# Binder substitutions against an XdhC Rossmann domain

An arginine in one of the target's helices dominates this site, drawing acidic and aromatic side chains from the starting binder. The target is an XdhC Rossmann domain-containing protein from the Terrabacteria group, possibly one domain of it, and the binder is a 77-residue minibinder. Nothing here is measured: all structures and binding effects are computed.

Target: MEPHAPAPTLVVFSATPIAKALLRWAVDLGFRPVFVETRTERMAGAEWPRAVTDLGQLAAALGADVYAVHTDHDAPDLVQSLEVILPCNPRFIGLVGSRRHTGHHLEVLRAKGVEESVIERIQSPVGLDLGAVTPSEIALSILAGLVAVRRQGRGGWKQGGR

Starting binder, the initial lead: SSFLEGLAKDIKPFFANLKGSTYEELKEKIRNILKKYGVSREELLELMFEYIKKNPEYEGMDDQIEDLFDEIEAEDQ

The predicted pose of the binder on its target:
Amino acid sequence: MEPHAPAPTLVVFSATPIAKALLRWAVDLGFRPVFVETRTERMAGAEWPRAVTDLGQLAAALGADVYAVHTDHDAPDLVQSLEVILPCNPRFIGLVGSRRHTGHHLEVLRAKGVEESVIERIQSPVGLDLGAVTPSEIALSILAGLVAVRRQGRGGWKQGGR
Amino acid sequence: SSFLEGLAKDIKPFFANLKGSTYEELKEKIRNILKKYGVSREELLELMFEYIKKNPEYEGMDDQIEDLFDEIEAEDQ
């Protein structure tokens, strides 16, 4: 991390097993994590970092270089979360979930008048196509993708894969 | 019913054994469940989505399960 530039912010929405892995690794990858969960009951019985629990306070927690991942396609406030983060002009915004469910949320945004050019910036589904299956593998596929975005890398094996 | 109880009993170990299975082994397990119970890919996919909803440790895996089914469909075409 460069001494004169603040670490990019990684906003992680929802208390999920994927989010736990993202938050665990974020600092080592040079991100400043911001955890968002409005349903405080979801953080019971497990160790979670301090959460932003009010979407109205989210913008104040952000820095200039924002990456965002929403990990819960069933979150009742998913569209509202996107409506808060999209005006912050994140460098990356991704949505975890099956294609059956993520497409519906994008249609809701269209119906609310969000411009297509803004919607097209939402990566859905999110994560590199690694054949990931477990929540930790999915989180890894996401973070590898974020590194590639940040570094403008191609992904894939370097030449030869040796 | 006994049919649905049997089907549910085969879905549970699919998820419990994810870490120990290769991607090809997971596809074969899905094919075996489909063959055993004669359900459509769509029917089994929806049952697996419902299983994920009831079992928070698998929350967020919907895309990956869907990808397995999409590959099976493409391979069987």
């Amino acid at each position: 991390m460069e001494p004169h530039a603040p670490a990019p912010t990684l906003v992680v929405f929802s208390a999920t097993p994927i989010a736990k892995a993202l938050l665990r690794w974020a600092v080592d990858l040079g991100f400043r994590p911001v955890f968002v969960e409005t349903r405080t009951e979801r953080m019971a019985g497990a160790e979670w970092p301090r959460a932003v629990t009010d979407l109205g306070q989210l913008a104040a927690a952000l820095g200039a270089d924002v990456y965002a991942v929403h990990t819960d396609h069933d979150a009742p406030d998913l569209v509202q979360s996107l409506e808060v983060i999209l005006p912050c002009n994140p460098r990356f915004i991704g949505l975890v979930g099956s294609r059956r469910h993520t497409g519906h949320h994008l249609e809701v945004l269209r119906a609310k008048g969000v411009e297509e050019s803004v919607i097209e910036r939402i990566q859905s589904p999110v994560g590199l196509d690694l054949g990931a299956v477990t929540p930790s593998e999915i989180a890894l596929s996401i973070l590898a993708g974020l590194v590639a975005v940040r570094r403008q890398g191609r992904g894939g094996w370097k030449q030869g894969g040796r | 019913s006994s049919f649905l109880e049997g089907l549910a009993k085969d879905i549970k170990p699919f998820f419990a054994n994810l870490k120990g299975s290769t991607y090809e082994e997971l596809k074969e397990k899905i094919r075996n469940i489909l063959k055993k119970y004669g359900v459509s890919r769509e029917e089994l996919l929806e049952l697996m989505f419902e299983y994920i909803k009831k079992n928070p440790e698998y929350e967020g895996m919907d895309d990956q399960i869907e990808d397995l089914f999409d590959e099976i469909e493409a391979e069987d075409q």

That arginine is Arg100. All substitutions are in the binder, and each variant is built on and compared with the current lead.

## Phe49Ser/Asp67Tyr

Phe49 rests against target Ser98 and Arg100, while Asp67 pairs with target Arg99. The variant is expected to reduce affinity. No reliable pose emerges; giving up both packing and a salt bridge may be responsible.

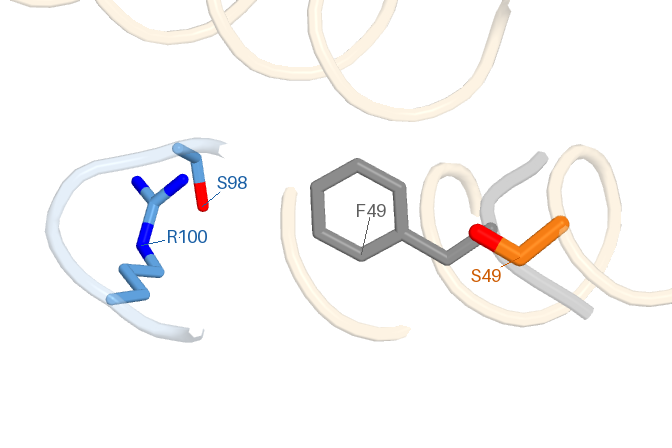
Phe49Ser near target Ser98 and Arg100, with the old side chain gray, the new one orange and target residues blue. In every panel, a dashed line is a polar contact in that particular model; the text goes by what most predictions agree on, which may be fewer bonds.

## Glu42Arg/Glu57Pro

Glu42 forms a salt bridge with target Arg100, and Glu57 grazes target Pro17 and Pro135. Expected affinity falls. The placement is uncertain, but the charge reversal could repel Arg100.

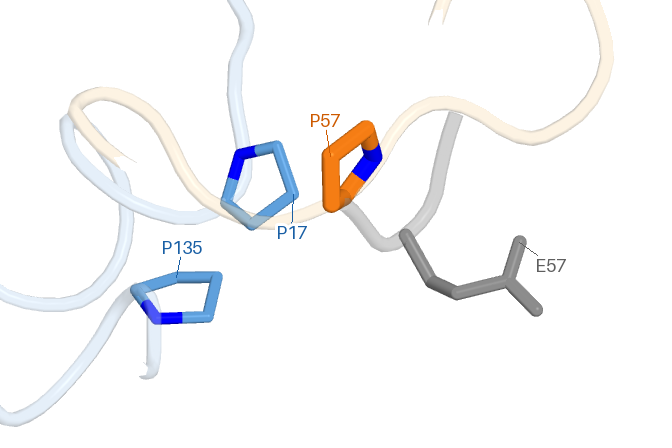
Glu57Pro, overlaid on the earlier pose, near target Pro17 and Pro135.

## Leu18Trp/Asp63Trp

Leu18 touches target Val133. Asp63 lies against target Gly97, Ser98 and Pro125, hydrogen-bonding to the Ser98 and Arg99 backbone. Affinity is expected to stay about level, so the lead stands. In a shifted pose, Trp18 bonds to the Val133 backbone and Trp63 reaches target His73, Val96 and Ile138. Lost packing elsewhere on Val133 and Arg100 may offset these gains.

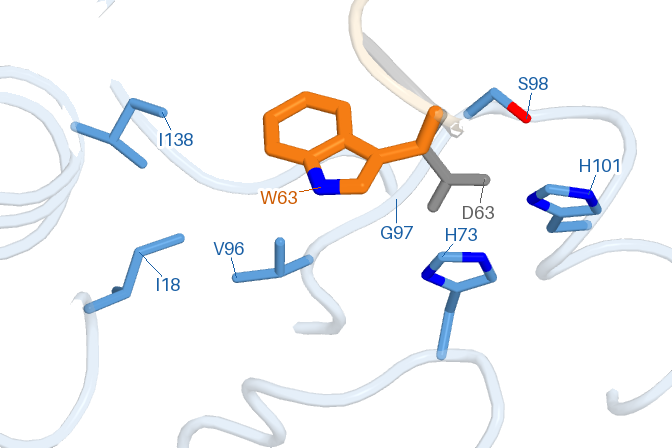
Asp63Trp near target His73, Val96 and Ile138, with the old binder overlaid on the new pose.

## Glu59Leu/Asp62Phe

Glu59 touches target Thr16 and pairs with target Arg42, while Asp62 hydrogen-bonds to target His73. This pair is expected to reduce affinity. The binder cannot be placed reliably, perhaps because neither hydrophobic replacement can make those polar interactions.

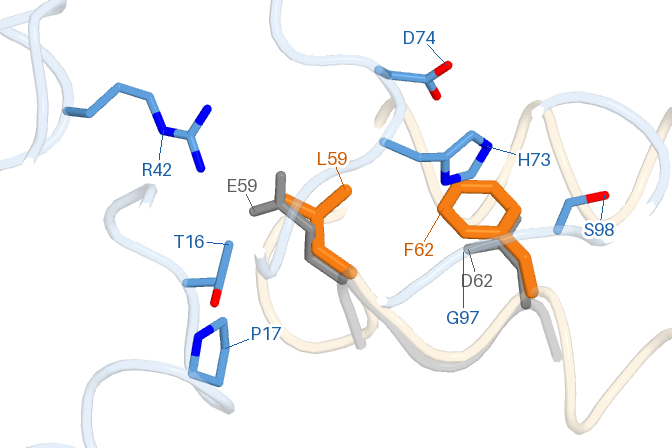
Glu59Leu/Asp62Phe near target Thr16, Arg42 and His73.

## Glu59Leu/Gly60Met

Glu59's salt bridge comes with a nearby like charge, target Asp72. Gly60 skims target Ile18, Val96 and Ile138. Little change in affinity is expected, and the lead stays. The pose shifts, putting Leu59 on target Pro17 and Met60 on target Thr16, Asp72 and His73. Leucine is tolerable here, so either Asp62Phe drove the previous loss or Met60 compensates.

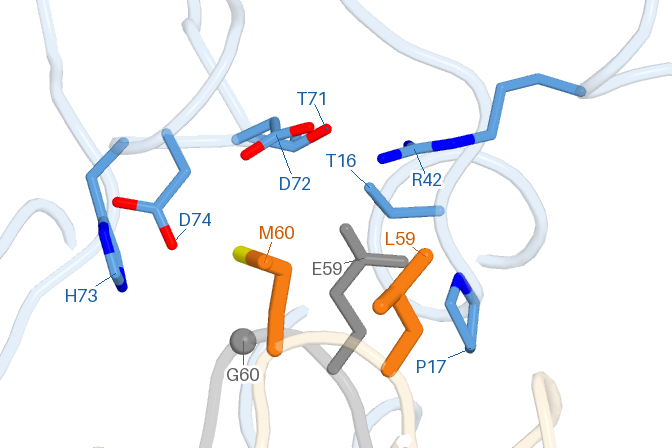
Glu59Leu/Gly60Met near target Thr16, Pro17, Asp72 and His73.

## Glu59Gln/Asp63Gln

Glu59 sits near target Arg42 and Asp72, and Asp63 bonds to the backbone of target Ser98 and Arg99. The variant is expected to enhance affinity greatly and becomes the current lead. Gln59 hydrogen-bonds to the backbone of target Ile18 and Thr71, and Gln63 to that of target Gly97 and Val126. Neutral amides both donate and accept hydrogen bonds, which probably suits these backbone groups, and Gln59 avoids repelling Asp72. Their separate contributions are unknown.

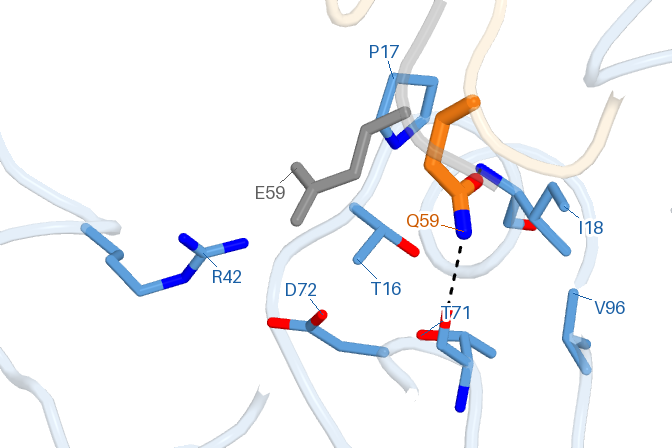
Glu59Gln near target Thr16, Pro17, Ile18 and Thr71.

## Leu18Phe/Gln63Ile

Leu18 contacts target Val133, and Gln63 bonds to the backbone of target Gly97 and Val126. A large reduction in affinity is expected. Phe18 keeps its contact, but Ile63 only touches Gly97. The missing hydrogen bonds are a plausible cause, although Phe18 may contribute.

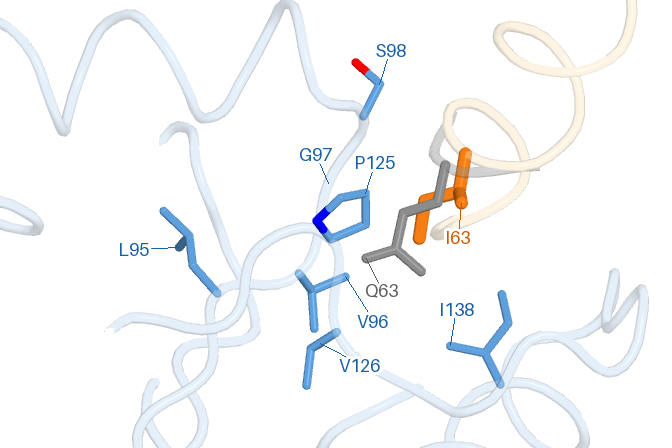
Gln63Ile near target Gly97, Pro125 and Val126.

## Leu45Phe/Met61Tyr

Leu45 leans on target Arg100, and Met61 on target Val133. Together the substitutions are expected to reduce affinity sharply. No dependable pose results; rigid rings may fit poorly where aliphatic chains sat.

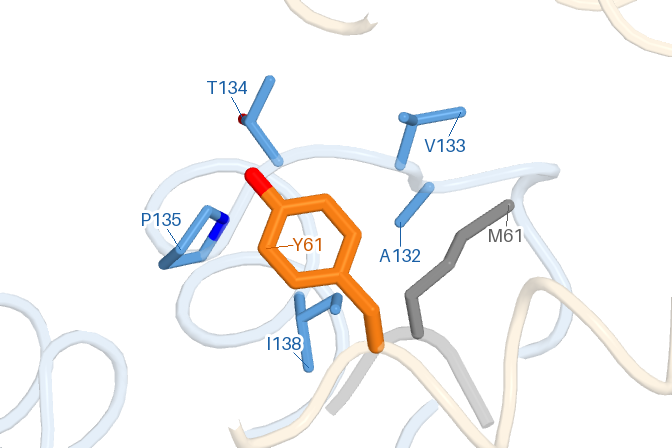
Met61Tyr near target Val133, Pro135 and Ile138.

## Lys19Tyr/Asp70Trp

Lys19 touches target Thr134, while Asp70 pairs with target Arg99. Expected affinity drops steeply. Tyr19 still meets Thr134, but Trp70 finds no stable partner, suggesting that the lost salt bridge matters.

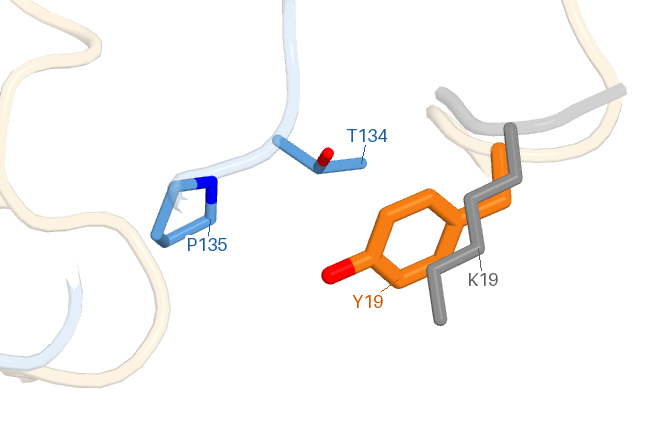
Lys19Tyr near target Thr134 and Pro135.

## Gln59Pro/Glu66Asp

Gln59 bonds to the backbone of target Ile18 and Thr71. Glu66 engages target Arg99 and Arg100 through both charge and backbone hydrogen bonds. The variant is expected to reduce affinity greatly. Its pose is unresolved, but proline cannot donate hydrogen bonds and aspartate may be too short.

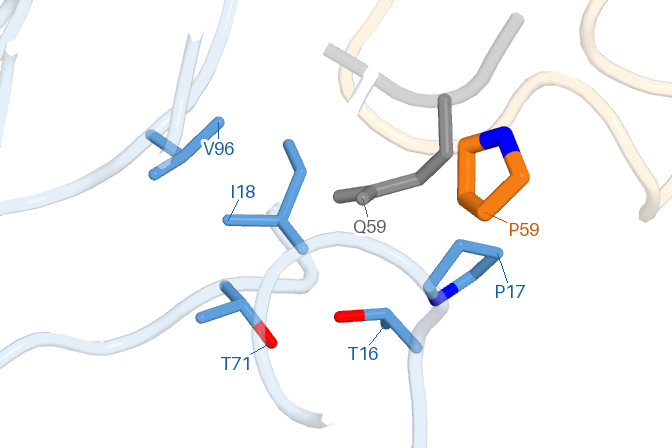
Gln59Pro near target Thr16, Ile18 and Thr71.

## Phe49Tyr/Gln63Phe

Phe49 covers target Ser98, Arg100 and His101, and Gln63 bonds to the target backbone at Gly97 and Val126. Much lower affinity is expected. With no trustworthy pose, the loss of Gln63's amide is only a suspect.

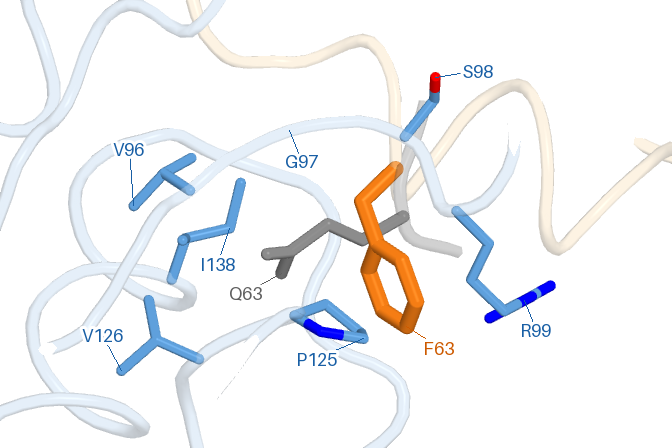
Gln63Phe near target Gly97, Pro125 and Val126.

## Glu57Ile/Asp62His

Glu57 brushes target Pro135, whereas Asp62 now hydrogen-bonds to target Ser98 and His101. These changes are expected to reduce affinity substantially. The binder's position is uncertain; histidine may be unable to reproduce the compact carboxylate's bonds.

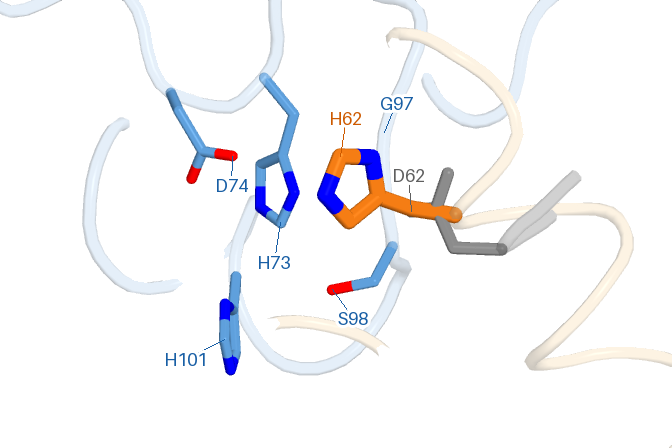
Asp62His near target His73, Ser98 and His101.

## Leu18Phe/Lys53Met

Leu18 rests on target Val133, and Lys53 only just reaches target Asp74. A steep fall in affinity is expected. Phe18 keeps Val133 and Met53 lies against Asp74, so the contacts do not explain the loss.

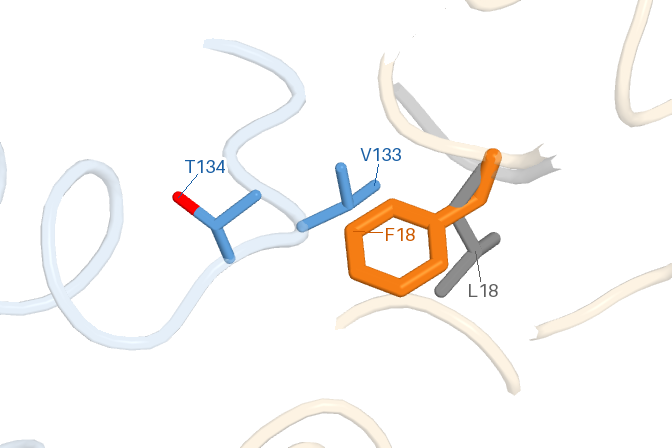
Leu18Phe near target Val133 and Thr134.

## Lys19Ala/Asp62Leu

Lys19 meets target Thr134, and Asp62 bonds to target Ser98 and His101. The pair is expected to reduce affinity severely. Ala19 scarcely reaches Thr134, while Leu62 contacts target His73, Gly97 and Ser98 without hydrogen bonding. Binder Gln59 also loses its bond to target Ile18. Packing seems a poor replacement for these polar contacts.

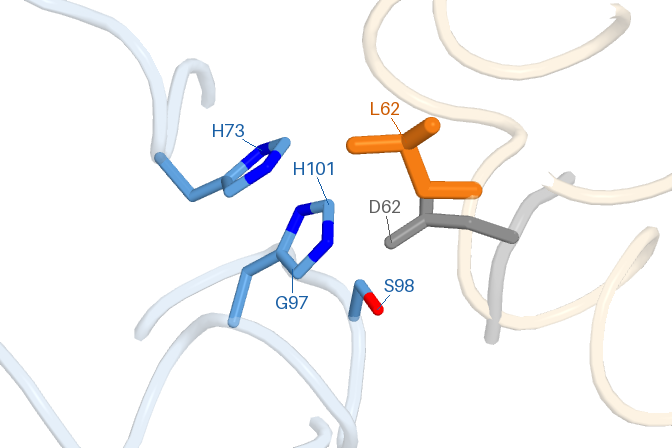
Asp62Leu near target His73, Gly97, Ser98 and His101.

## Asp62Glu/Asp70Thr

Asp62 sits against target Gly97, Ser98 and His101, and Asp70 pairs with target Arg99. Expected affinity is far lower. No credible pose is found; extra length at 62, lost charge at 70 or both could be the cause.

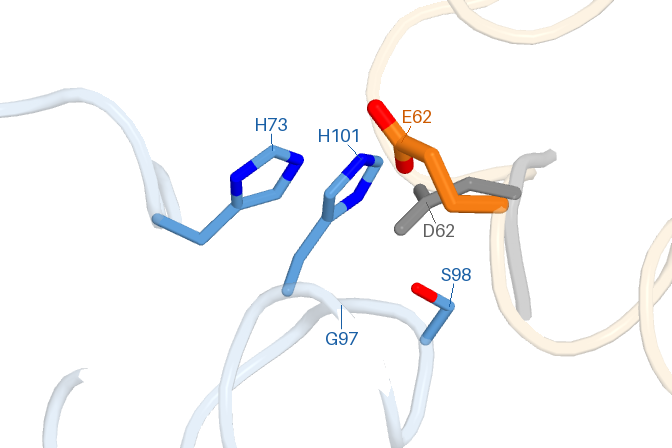
Asp62Glu, overlaid on the earlier pose, near target Ser98 and His101.

## Pro56Leu/Glu66Leu

Pro56 skims target Pro17 and Pro135, while Glu66 bridges target Arg99 and Arg100. This variant is expected to reduce affinity greatly. Leu56 remains peripheral and Leu66 merely touches Arg100. Losing Glu66's salt bridges and backbone bonds is the likely reason.

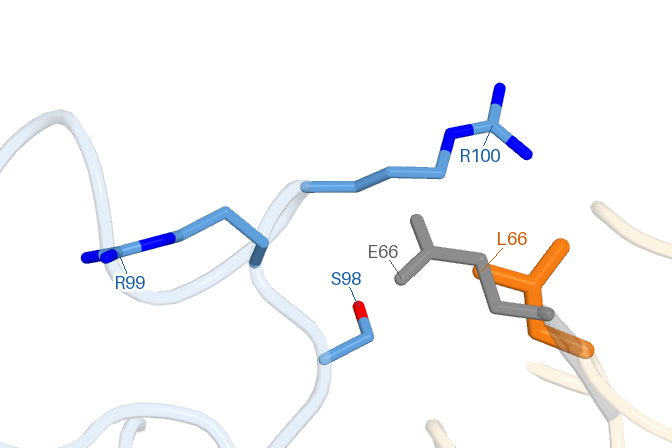
Glu66Leu near target Ser98, Arg99 and Arg100.

## Leu45Ala/Gln59Glu

Leu45 contacts target Arg100, and Gln59 bonds to the backbone of target Ile18 and Thr71. A major reduction in affinity is expected. The pose is unreliable, but alanine offers less packing and glutamate may again repel target Asp72.

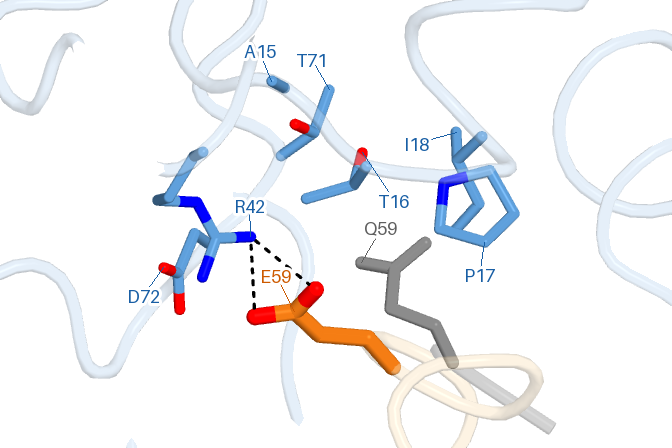
Gln59Glu near target Ile18, Arg42, Thr71 and Asp72.

## Phe49Asp/Gln64Ala

Phe49 lies on target Ser98, Arg100 and His101, while Gln64 grazes target Asp129, Gly131 and Ala132. The variant is expected to enhance affinity and becomes the current lead. Asp49 forms a salt bridge with Arg100 and a hydrogen bond with His101, polar partners that seem to suit a carboxylate. Ala64 settles on target Val133, which binder Tyr23 and Leu26 also regain. Either substitution could account for the gain.

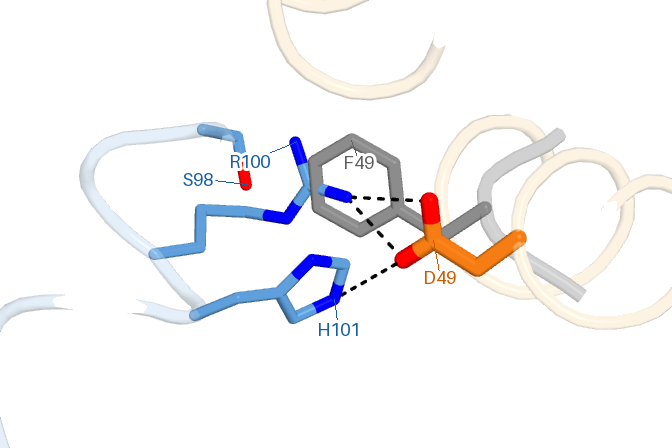
Phe49Asp near target Ser98, Arg100 and His101.

## Tyr23Arg/Glu46Asp

Tyr23 touches target Gly131 and Val133. Glu46, originally paired with target Arg100, no longer has a stable contact. Enhanced affinity is expected, and this variant takes the lead. Arg23 hydrogen-bonds to the Gly131 backbone and Asp46 pairs with Arg100. Together these apparently outweigh the loss of binder Glu66's salt bridge to that arginine.

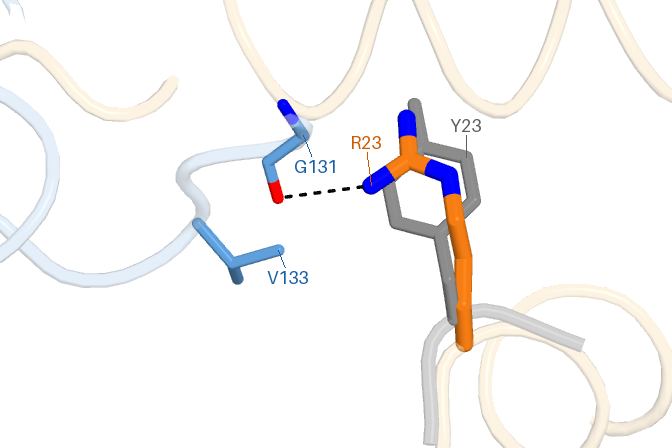
Tyr23Arg near target Gly131 and Val133.

## The resulting design

The best design carries Tyr23Arg/Glu46Asp/Phe49Asp/Glu59Gln/Asp63Gln/Gln64Ala. Its interface is confidently modelled, and its expected affinity is far above that of the starting binder.

Final binder: SSFLEGLAKDIKPFFANLKGSTREELKEKIRNILKKYGVSREELLDLMDEYIKKNPEYQGMDQAIEDLFDEIEAEDQ

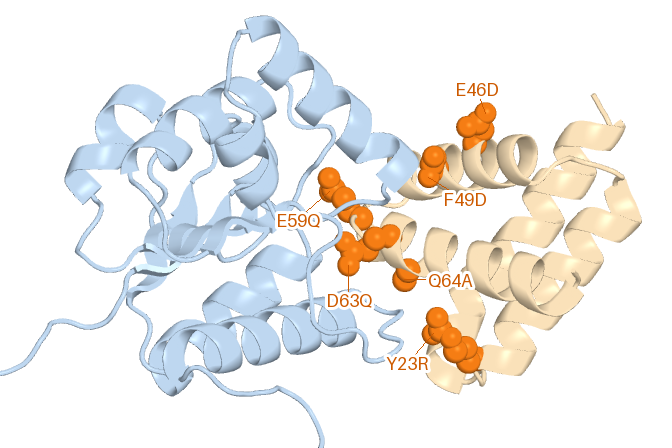
The final complex, with the target pale blue, the binder pale orange and side chains that differ from the start as orange spheres.

## What this target wants

Because every variant pairs two substitutions, individual preferences remain inferences. The predictions favor acids at binder positions 42, 46 and 49 around target Arg100, with Leu45 alongside. They also favor keeping binder Asp62 against target His73, Ser98 and His101, Glu66 at the Arg99 and Arg100 backbone, and aspartate at 70.

Neutral amides are favored at binder positions 59 and 63. In the final model, Gln59 bonds to target Arg42 and Asp72, and Gln63 to the target backbone at Gly97 and Val126. Target Val133 is best served by aliphatic side chains, binder Leu18, Leu26, Met61 and Ala64, with binder Arg23 donating a hydrogen bond to the nearby Gly131 backbone.

The predictions argue against a positive charge facing Arg100, any of the tested replacements for binder Asp62 or Glu66, and trading hydrogen bonds for hydrophobic bulk. No variant that introduces an aromatic ring is expected to enhance affinity.